User: How does a small protein hold on to an exposed strand edge, which needs backbone hydrogen bonds, and also cover the greasy patch beside it? That is the problem posed by this dienelactone hydrolase family protein from Burkholderiaceae.

Target: MTPIPFQTLTLTEQEFLSGREDGKPVTVAGELRLPRAGTDRLPLVIILHPAGGIGSNIVDWEQDLLGLGIATFVVDSFSGRGIVNLLSKRGEVRLLAQVEDAYRALALLQKHPGIDPTRVVLMGFSRGGKAALYASLNRWQHMHGPATNAEFAGHMAFYPGCDVTFRNDTDISTKPVRI

Starting minibinder: MARRVRFILVIDKRDPELKEIALYLWKELILADEKGDEERLERAKKRLRELAKENGATLIFRR

Structure prediction before any mutation:
Amino acid sequence: MTPIPFQTLTLTEQEFLSGREDGKPVTVAGELRLPRAGTDRLPLVIILHPAGGIGSNIVDWEQDLLGLGIATFVVDSFSGRGIVNLLSKRGEVRLLAQVEDAYRALALLQKHPGIDPTRVVLMGFSRGGKAALYASLNRWQHMHGPATNAEFAGHMAFYPGCDVTFRNDTDISTKPVRI
Amino acid sequence: MARRVRFILVIDKRDPELKEIALYLWKELILADEKGDEERLERAKKRLRELAKENGATLIFRR
């Protein structure tokens, strides 16, 4: 079990929507778990938690994915920010912070020697699911994604509580997701 | 080499069968050997679309 700190941003909605990546950095952490010892480069899932934080549902999923040979990186978006009010009506700011965290985690882990950077999937639950979907939009990936242009191999959103509008059956809309 | 299959999966229900769909996706799209049969990949994508439709999940393949 290897918690890894990384720098991210808590952008305002205006800053995020305008594509800004400057601002005061904040340090958050994720816990990287590898399914086995060795030198293989492994597929990875980056996991975004609900508004309530990391719970047993995430642990259960993590165990199943590790059992399949998939590395897990569970991002704790709260502790490094000192967040004490998890159910604020202004949760959209915290949602967009989770989107930024996901892109910063991808940038970090694409360099990790045990990880196959072409097989990184973003997964999220409830508000973390909204963040995983938001991160799938080409507009935000272009504006906020890693400087290397690395992309997630896929996005899995569980109970996101929002509808995503798609332009067609095989592609995703560049329009903002309604929050 | 990595596969050029990108996906978006949305699951709105807490049904155990929907977890099985996600695990099948992991096995067939992320874990499967890249030297594998391209026909197997296309069959897996077709099966995944069917399972998602039958269970009210949204599944999109990009590129």

Model: The binder's first strand pairs with target Ala153 to Tyr159, while its helix lies across target Trp61, Leu68 and Met156. All structures and binding effects here are computed, not measured, and may be mistaken. Each step makes replacements in the reference, the best binder so far, which changes only when I say so.

User: Binder Phe7 contacts target Val121 and Met156, Ile8 meets Phe166, Ile11 meets Phe158, and Lys13 grazes Tyr159. Can p.Phe7Met/p.Ile8Leu/p.Ile11Met/p.Lys13Arg be regarded as beneficial?

Model: No, it is predicted to be very detrimental. No reliable binding arrangement emerges. Reshaping three strand side chains together may spoil the fit.

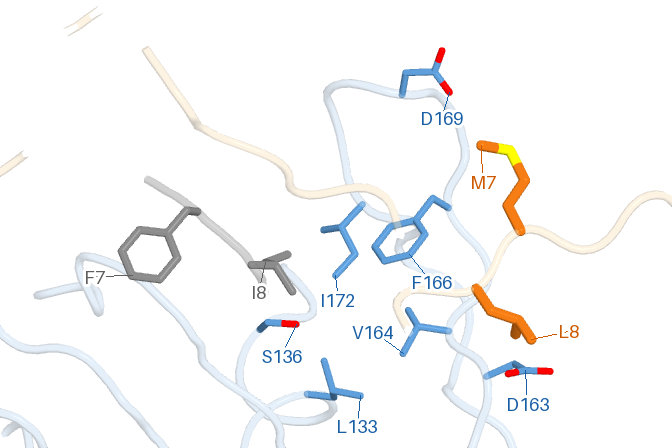
p.Ile8Leu/p.Phe7Met overlaid on the earlier pose near target Leu133 and Phe166, with old side chains gray, new ones orange and target residues blue. These views use one predicted model apiece and draw its polar contacts as dashes; the description keeps to bonds found in a majority of the models.

User: Binder Val10 touches target Leu133 and Pro160; Trp26 touches Val45, Leu65, Ile70, Val121 and Met156. True or false: p.Val10Thr/p.Trp26Leu would favor binding.

Model: True, as predicted, and this becomes the reference. Thr10 keeps target Pro160, and Leu26 keeps Ile70, Val121 and Met156. Binder Arg3 and Arg6 gain polar contacts. Perhaps leucine lets the helix settle better, though neither replacement is tested alone.

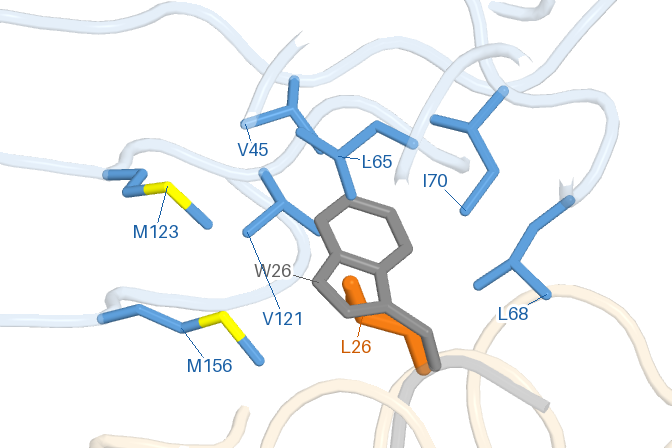
p.Trp26Leu among target Ile70, Val121 and Met156.

User: Binder Lys27 rests on target Leu68, and Arg62 hydrogen-bonds to Thr170's backbone. Say what p.Lys27Ile/p.Arg62Asp does to the interaction.

Model: Nothing notable; the modelled interaction holds. Ile27 still covers target Leu68, as lysine's carbon chain did. Asp62 loses contact, suggesting that bond is dispensable.

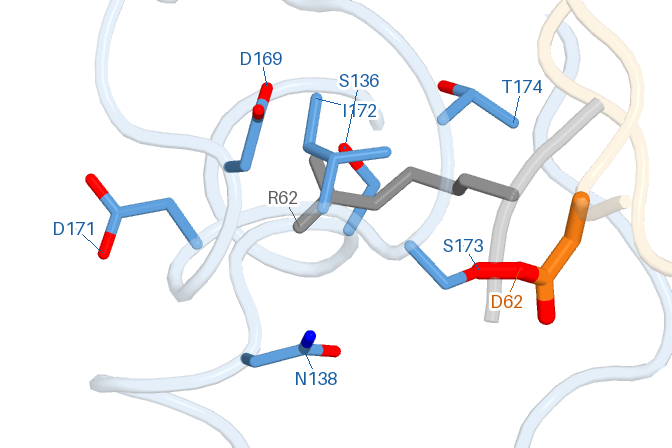
p.Arg62Asp near target Asn138 and Asp169.

User: Binder Asp12 and Lys13 graze target Tyr159, Phe61 grazes Asp169, and Lys19 touches Trp61 and salt-bridges Asp64. Is p.Asp12Tyr/p.Lys13Met/p.Lys19Tyr/p.Phe61Lys bad news?

Model: Yes, predicted binding suffers badly. The binder shifts, with Tyr12 reaching target Arg178 and Ile179. Tyr19 offers target Asp64 only a hydrogen bond, so losing the charge pair may contribute.

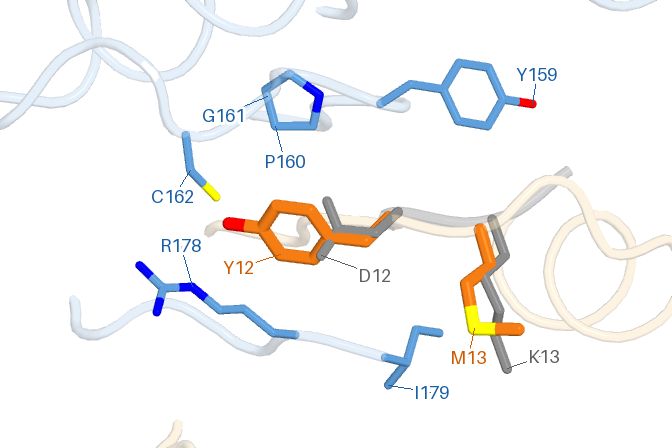
p.Asp12Tyr/p.Lys13Met near target Tyr159, Pro160 and Arg178.

User: Binder Phe61 skims target Asp169, and Arg63 makes a backbone hydrogen bond with Asn138. Would the p.Phe61Val/p.Arg63Gln variant lose grip?

Model: No, its expected grip stays about the same. Neither new residue keeps a lasting contact, so this tail probably contributes little.

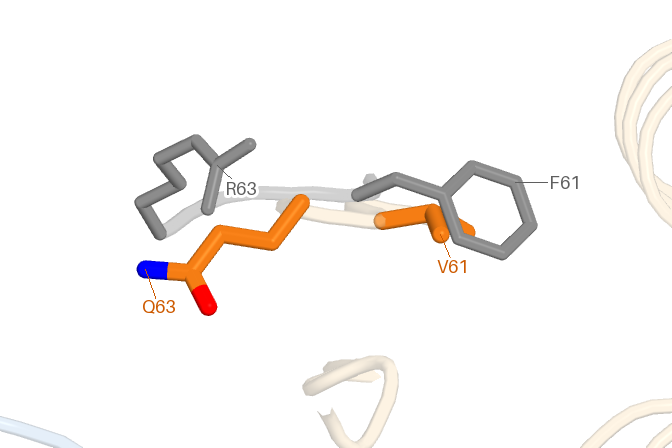
p.Arg63Gln/p.Phe61Val, with the old binder overlaid on the new pose and no target residue close enough to draw.

User: Binder Ile8 lies against target Ser136, His155 and Phe166, and Ala22 against Trp61 and Phe158. Can p.Ile8His/p.Ala22Met be considered beneficial?

Model: No, it is computed to be strongly detrimental. His8 retains only target Ser136, while Met22 adds Met156. Polar histidine may suit that spot poorly, or methionine may crowd the helix.

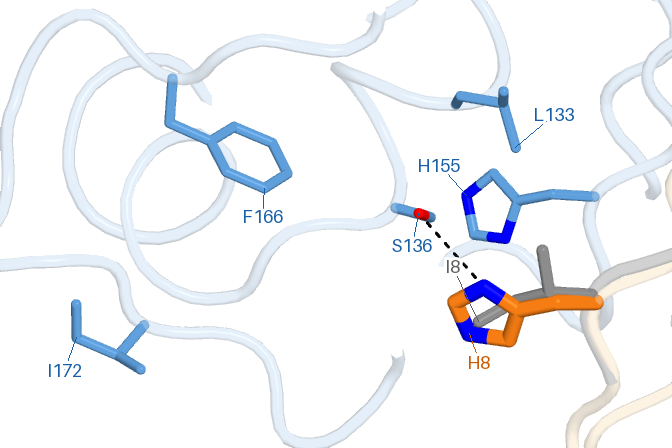
p.Ile8His beside target Ser136, His155 and Phe166.

User: Binder Phe7 sits on target Val121, Ala153, Gly154 and Met156, and Leu23 on Trp61, Asp64 and Leu68. True or false: p.Phe7Tyr/p.Leu23Gln would favor binding.

Model: False; it is predicted to disfavor binding. Tyr7 keeps the strand pairing but loses side-chain contact with target Ala153, and Gln23 retains only Trp61. Both bring polar groups onto largely greasy surfaces, a plausible cost.

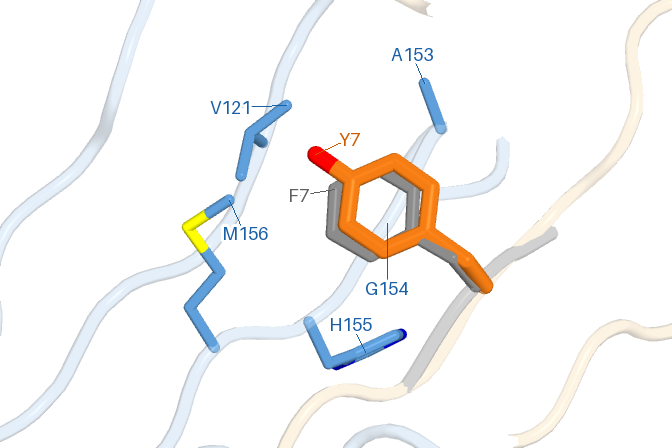
p.Phe7Tyr against target Val121, Gly154 and Met156.

User: Binder Ala22 and Leu23 flank target Trp61, Leu31 touches Ile70, and Arg63 bonds to Asn138. What does p.Ala22Tyr/p.Leu23Lys/p.Leu31Pro/p.Arg63Phe do to the interaction?

Model: It greatly loosens the modelled interaction. The binder moves, Tyr22 lands on target Leu65, Leu68, Met123 and Met156, and the other three lose contact. The bulky ring may displace the helix, and proline may distort it.

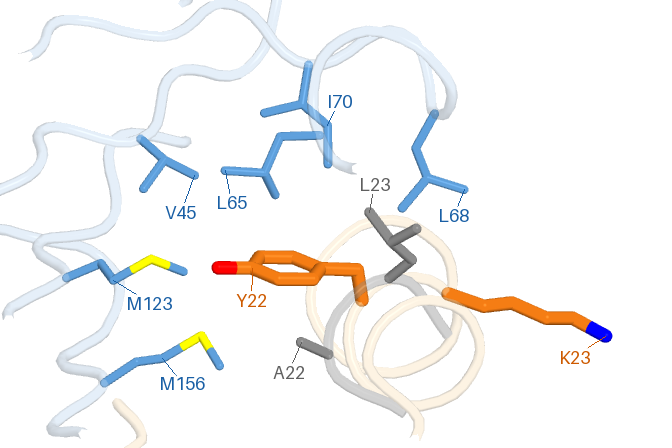
p.Ala22Tyr/p.Leu23Lys near target Leu65, Leu68 and Met156, with the old binder overlaid on the new pose.

User: Binder Arg3 salt-bridges target Glu151, Phe7 covers Val121 and Met156, and Lys13 and Phe61 make only glancing contacts. Is p.Arg3Leu/p.Phe7Lys/p.Lys13Arg/p.Phe61Tyr bad news?

Model: Yes, predicted binding drops sharply. The pose changes, Leu3 and Tyr61 lose contact, and Lys7 keeps only backbone bonding to target His155. Putting a charge where the ring sat is a likely cause.

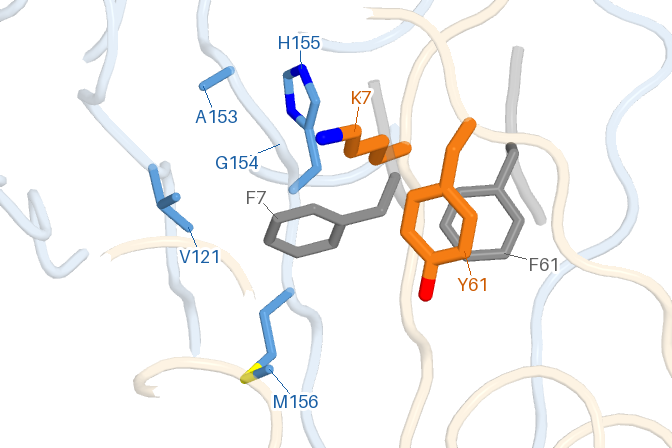
p.Phe7Lys/p.Phe61Tyr, with target Val121, His155 and Met156.

User: Binder Asp12 brushes target Tyr159 and Pro160, and Thr58 touches Phe166. Would p.Asp12Glu/p.Thr58Gly lose grip?

Model: No, its computed grip is essentially unchanged. Glu12 reaches target Pro160 and Gly161's backbone, while Gly58 loses contact. The changes may cancel, or both may be minor.

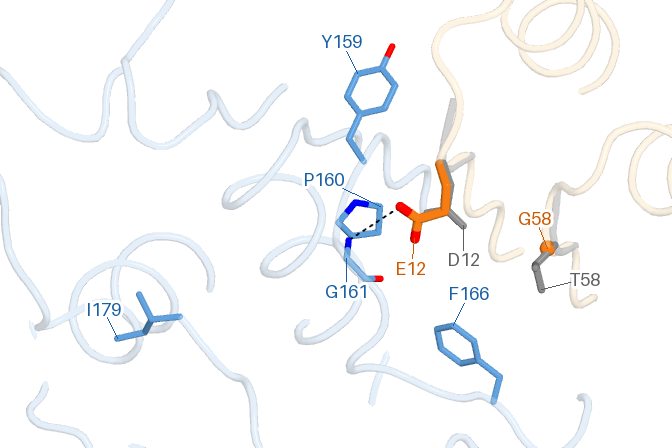
p.Asp12Glu/p.Thr58Gly with target Pro160, Gly161 and Phe166.

User: Binder Arg3 bonds to target Asn138 and Glu151, Thr10 touches Pro160, Ile11 touches Phe158, and Arg62 meets Thr170. Is p.Arg3Lys/p.Thr10Val/p.Ile11Val/p.Arg62Val beneficial?

Model: No, it is predicted to be inconsequential. Lys3 disengages, Val10 regains target Leu133, Val11 preserves the strand pairing and Phe158 contact, and Val62 finds Ile172. Restoring Val10 without evident cost hints that Leu26 drove the earlier gain.

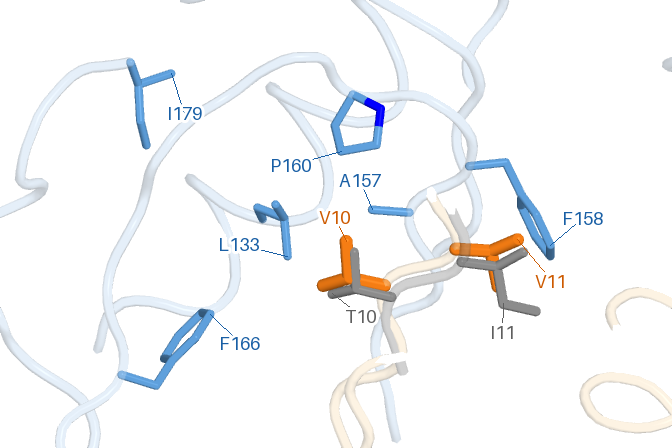
p.Ile11Val/p.Thr10Val near target Leu133, Phe158 and Pro160.

User: Binder Arg6 hydrogen-bonds to target Ser136 and Asn138, and Arg63 also bonds to Asn138. True or false: p.Arg6Gln/p.Arg63Lys would favor binding.

Model: False; predicted binding is about the same. Lys63 disengages, while Gln6 bonds to target Phe152's backbone, perhaps compensating for arginine's lost bonds.

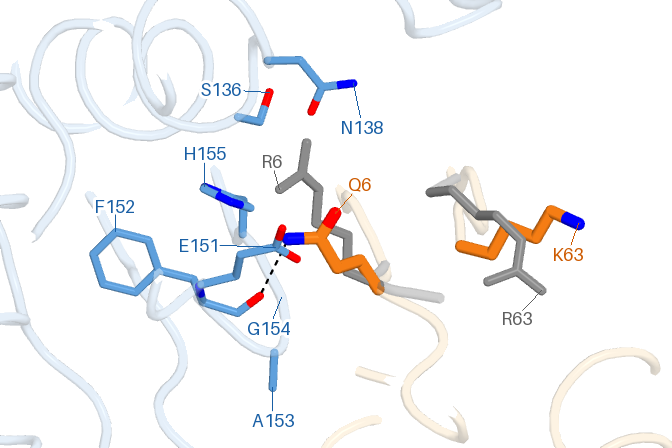
p.Arg6Gln/p.Arg63Lys near target Ser136, Asn138 and Phe152.

User: Binder Arg3 pairs with target Glu151, which Arg4 only skims. Say what p.Arg3Ile/p.Arg4Glu does.

Model: Little; the modelled interaction holds. Ile3 just brushes target Glu151, and Glu4 has no stable partner. The salt bridge seems expendable, perhaps because water competes for it.

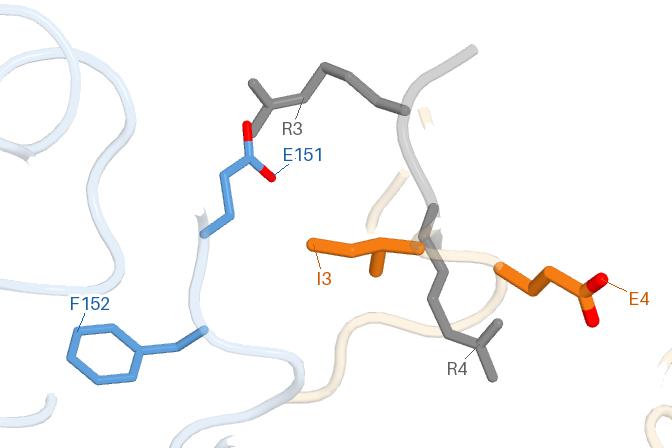
p.Arg3Ile/p.Arg4Glu near target Glu151 and Phe152, with the old binder overlaid on the new pose.

User: Binder Arg4 grazes target Glu151, Asp12 grazes Tyr159 and Pro160, and Val5 and Glu17 have no regular partners. Is p.Arg4Gly/p.Val5Glu/p.Asp12Pro/p.Glu17Gly bad news?

Model: No, good news: predicted binding rises, and this becomes the reference. Glu5 skims target Ala153, Pro12 skims Tyr159, and neither glycine engages. These contacts do not explain the gain. Proline might stiffen the loop, but its effect is not isolated.

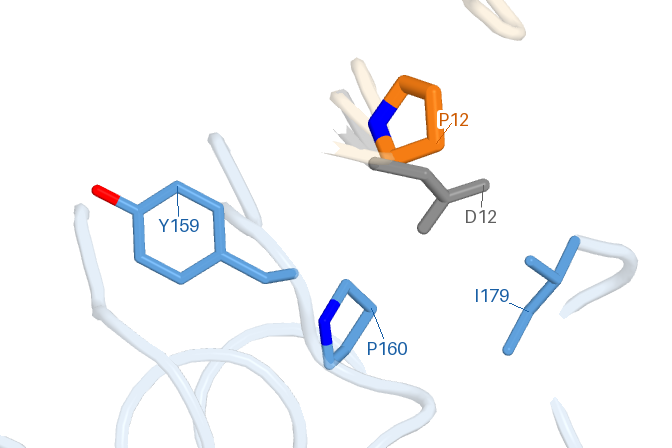
p.Asp12Pro near target Tyr159 and Pro160.

User: Binder Arg14 touches target Asn57 and hydrogen-bonds to Tyr159, while Arg62 now bonds to Ser136's backbone. Would p.Arg14Lys/p.Arg62Leu lose grip?

Model: No, its expected grip hardly changes. Lys14 still lies against target Tyr159, and Leu62 disengages. Neither hydrogen bond appears essential.

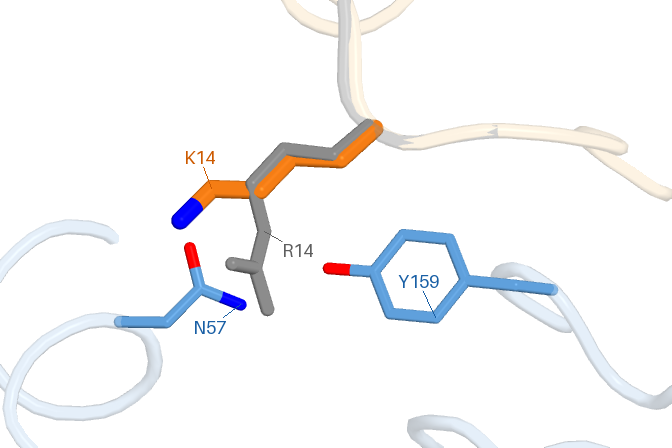
p.Arg14Lys beside target Asn57 and Tyr159.

User: Binder Arg14 meets target Asn57 and Tyr159, and Leu31 covers Leu68 and Ile70. Can p.Arg14Lys/p.Leu31Phe be regarded as beneficial?

Model: No, the predicted effect is negligible. Lys14 keeps target Tyr159, and Phe31 adds Gly69 and a backbone bond with Arg119. Neighboring helix residues lose contacts, possibly offsetting that.

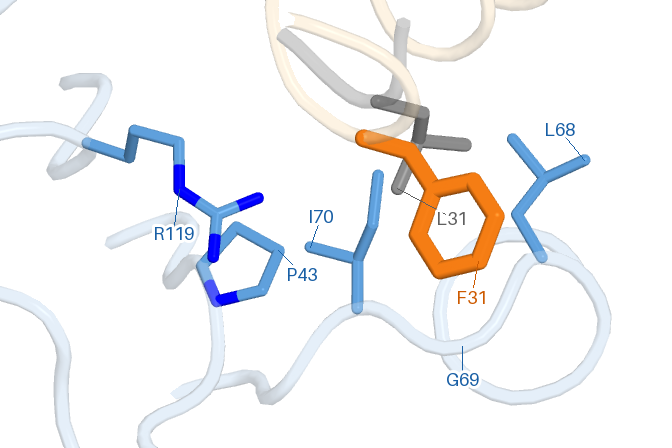
p.Leu31Phe near target Leu68, Ile70 and Arg119.

User: Binder Glu5 skims target Ala153, Lys19 and Leu23 both touch Trp61 and Asp64, and Arg62 bonds to Ser136. True or false: p.Glu5Arg/p.Lys19Arg/p.Leu23Ala/p.Arg62Lys would favor binding.

Model: False; it is expected to weaken binding. Arg5, Arg19 and Lys62 largely preserve the old contacts, but Ala23 only brushes target Leu68. Losing leucine's nonpolar bulk is the likeliest explanation.

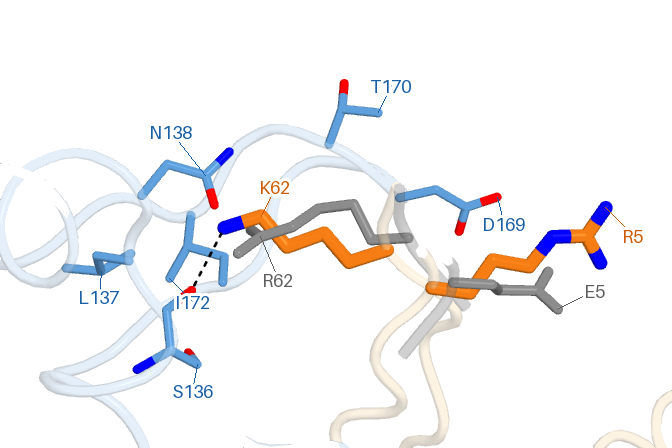
p.Arg62Lys/p.Glu5Arg, with target Ser136 and Ile172.

User: Binder Phe7, Leu9 and Leu26 all contact target Met156, and Lys27 rests on Leu68. What does p.Phe7Met/p.Leu9Met/p.Leu26Val/p.Lys27Glu do?

Model: It loosens the predicted interaction greatly. Strand pairing survives, but Met7 loses target Val121, Met9 loses Met156, and Glu27 scarcely reaches Leu68, although Val26 adds Leu65. Backbone bonds apparently need well-fitting side chains alongside them.

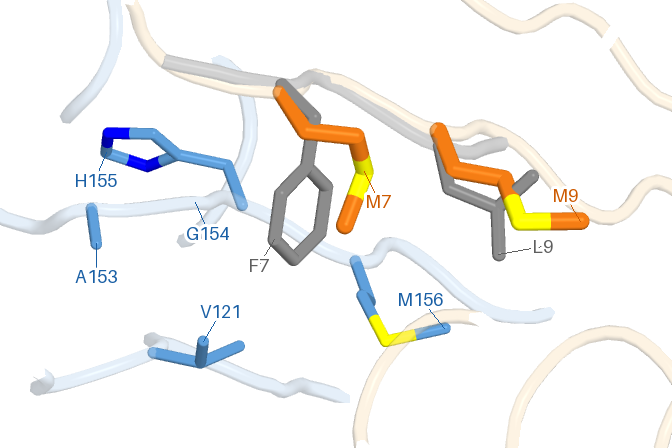
p.Phe7Met/p.Leu9Met near target Val121 and Met156.

User: Which design ranks best overall, and what does this target want?

Model: The best carries p.Val10Thr/p.Trp26Leu plus p.Arg4Gly/p.Val5Glu/p.Asp12Pro/p.Glu17Gly. It is predicted to bind better than the start, with a confidently modelled interface.

Final binder: MARGERFILTIPKRDPGLKEIALYLLKELILADEKGDEERLERAKKRLRELAKENGATLIFRR

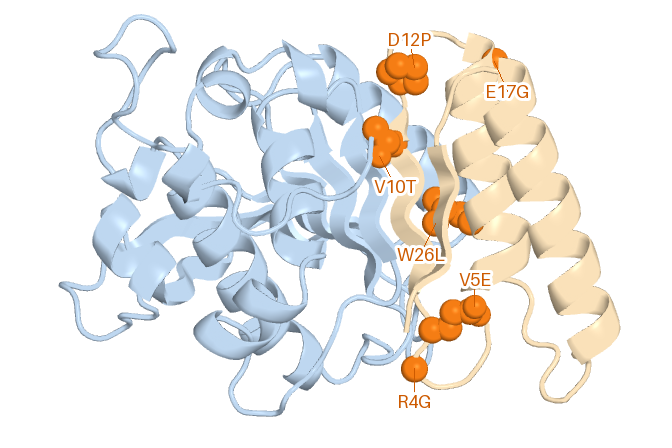
The final complex, with the target pale blue, the binder pale orange and side chains differing from the start as orange spheres.

Model: The predictions favor a strand paired with target Ala153 to Tyr159 through binder positions 7, 9 and 11. They favor Phe7 over target Val121 and Met156, Ile8 against His155, Leu9 on Met156, and a branched nonpolar residue at 11 against Phe158.

On the binder helix, they favor a positive charge at 19 facing target Asp64, small Ala22, Leu23 across target Trp61 and Leu68, and Leu26 against Ile70 and Met156. Ile30 contacts target Val121 but is never varied. Binder positions 3, 6, 14 and 61 to 63 look tolerant.

Since replacements always come in groups, individual blame is inferred. Still, the predictions argue against replacing binder Phe7, making position 8 polar, enlarging Ala22, shrinking Leu23 or making it polar, and putting proline in the helix.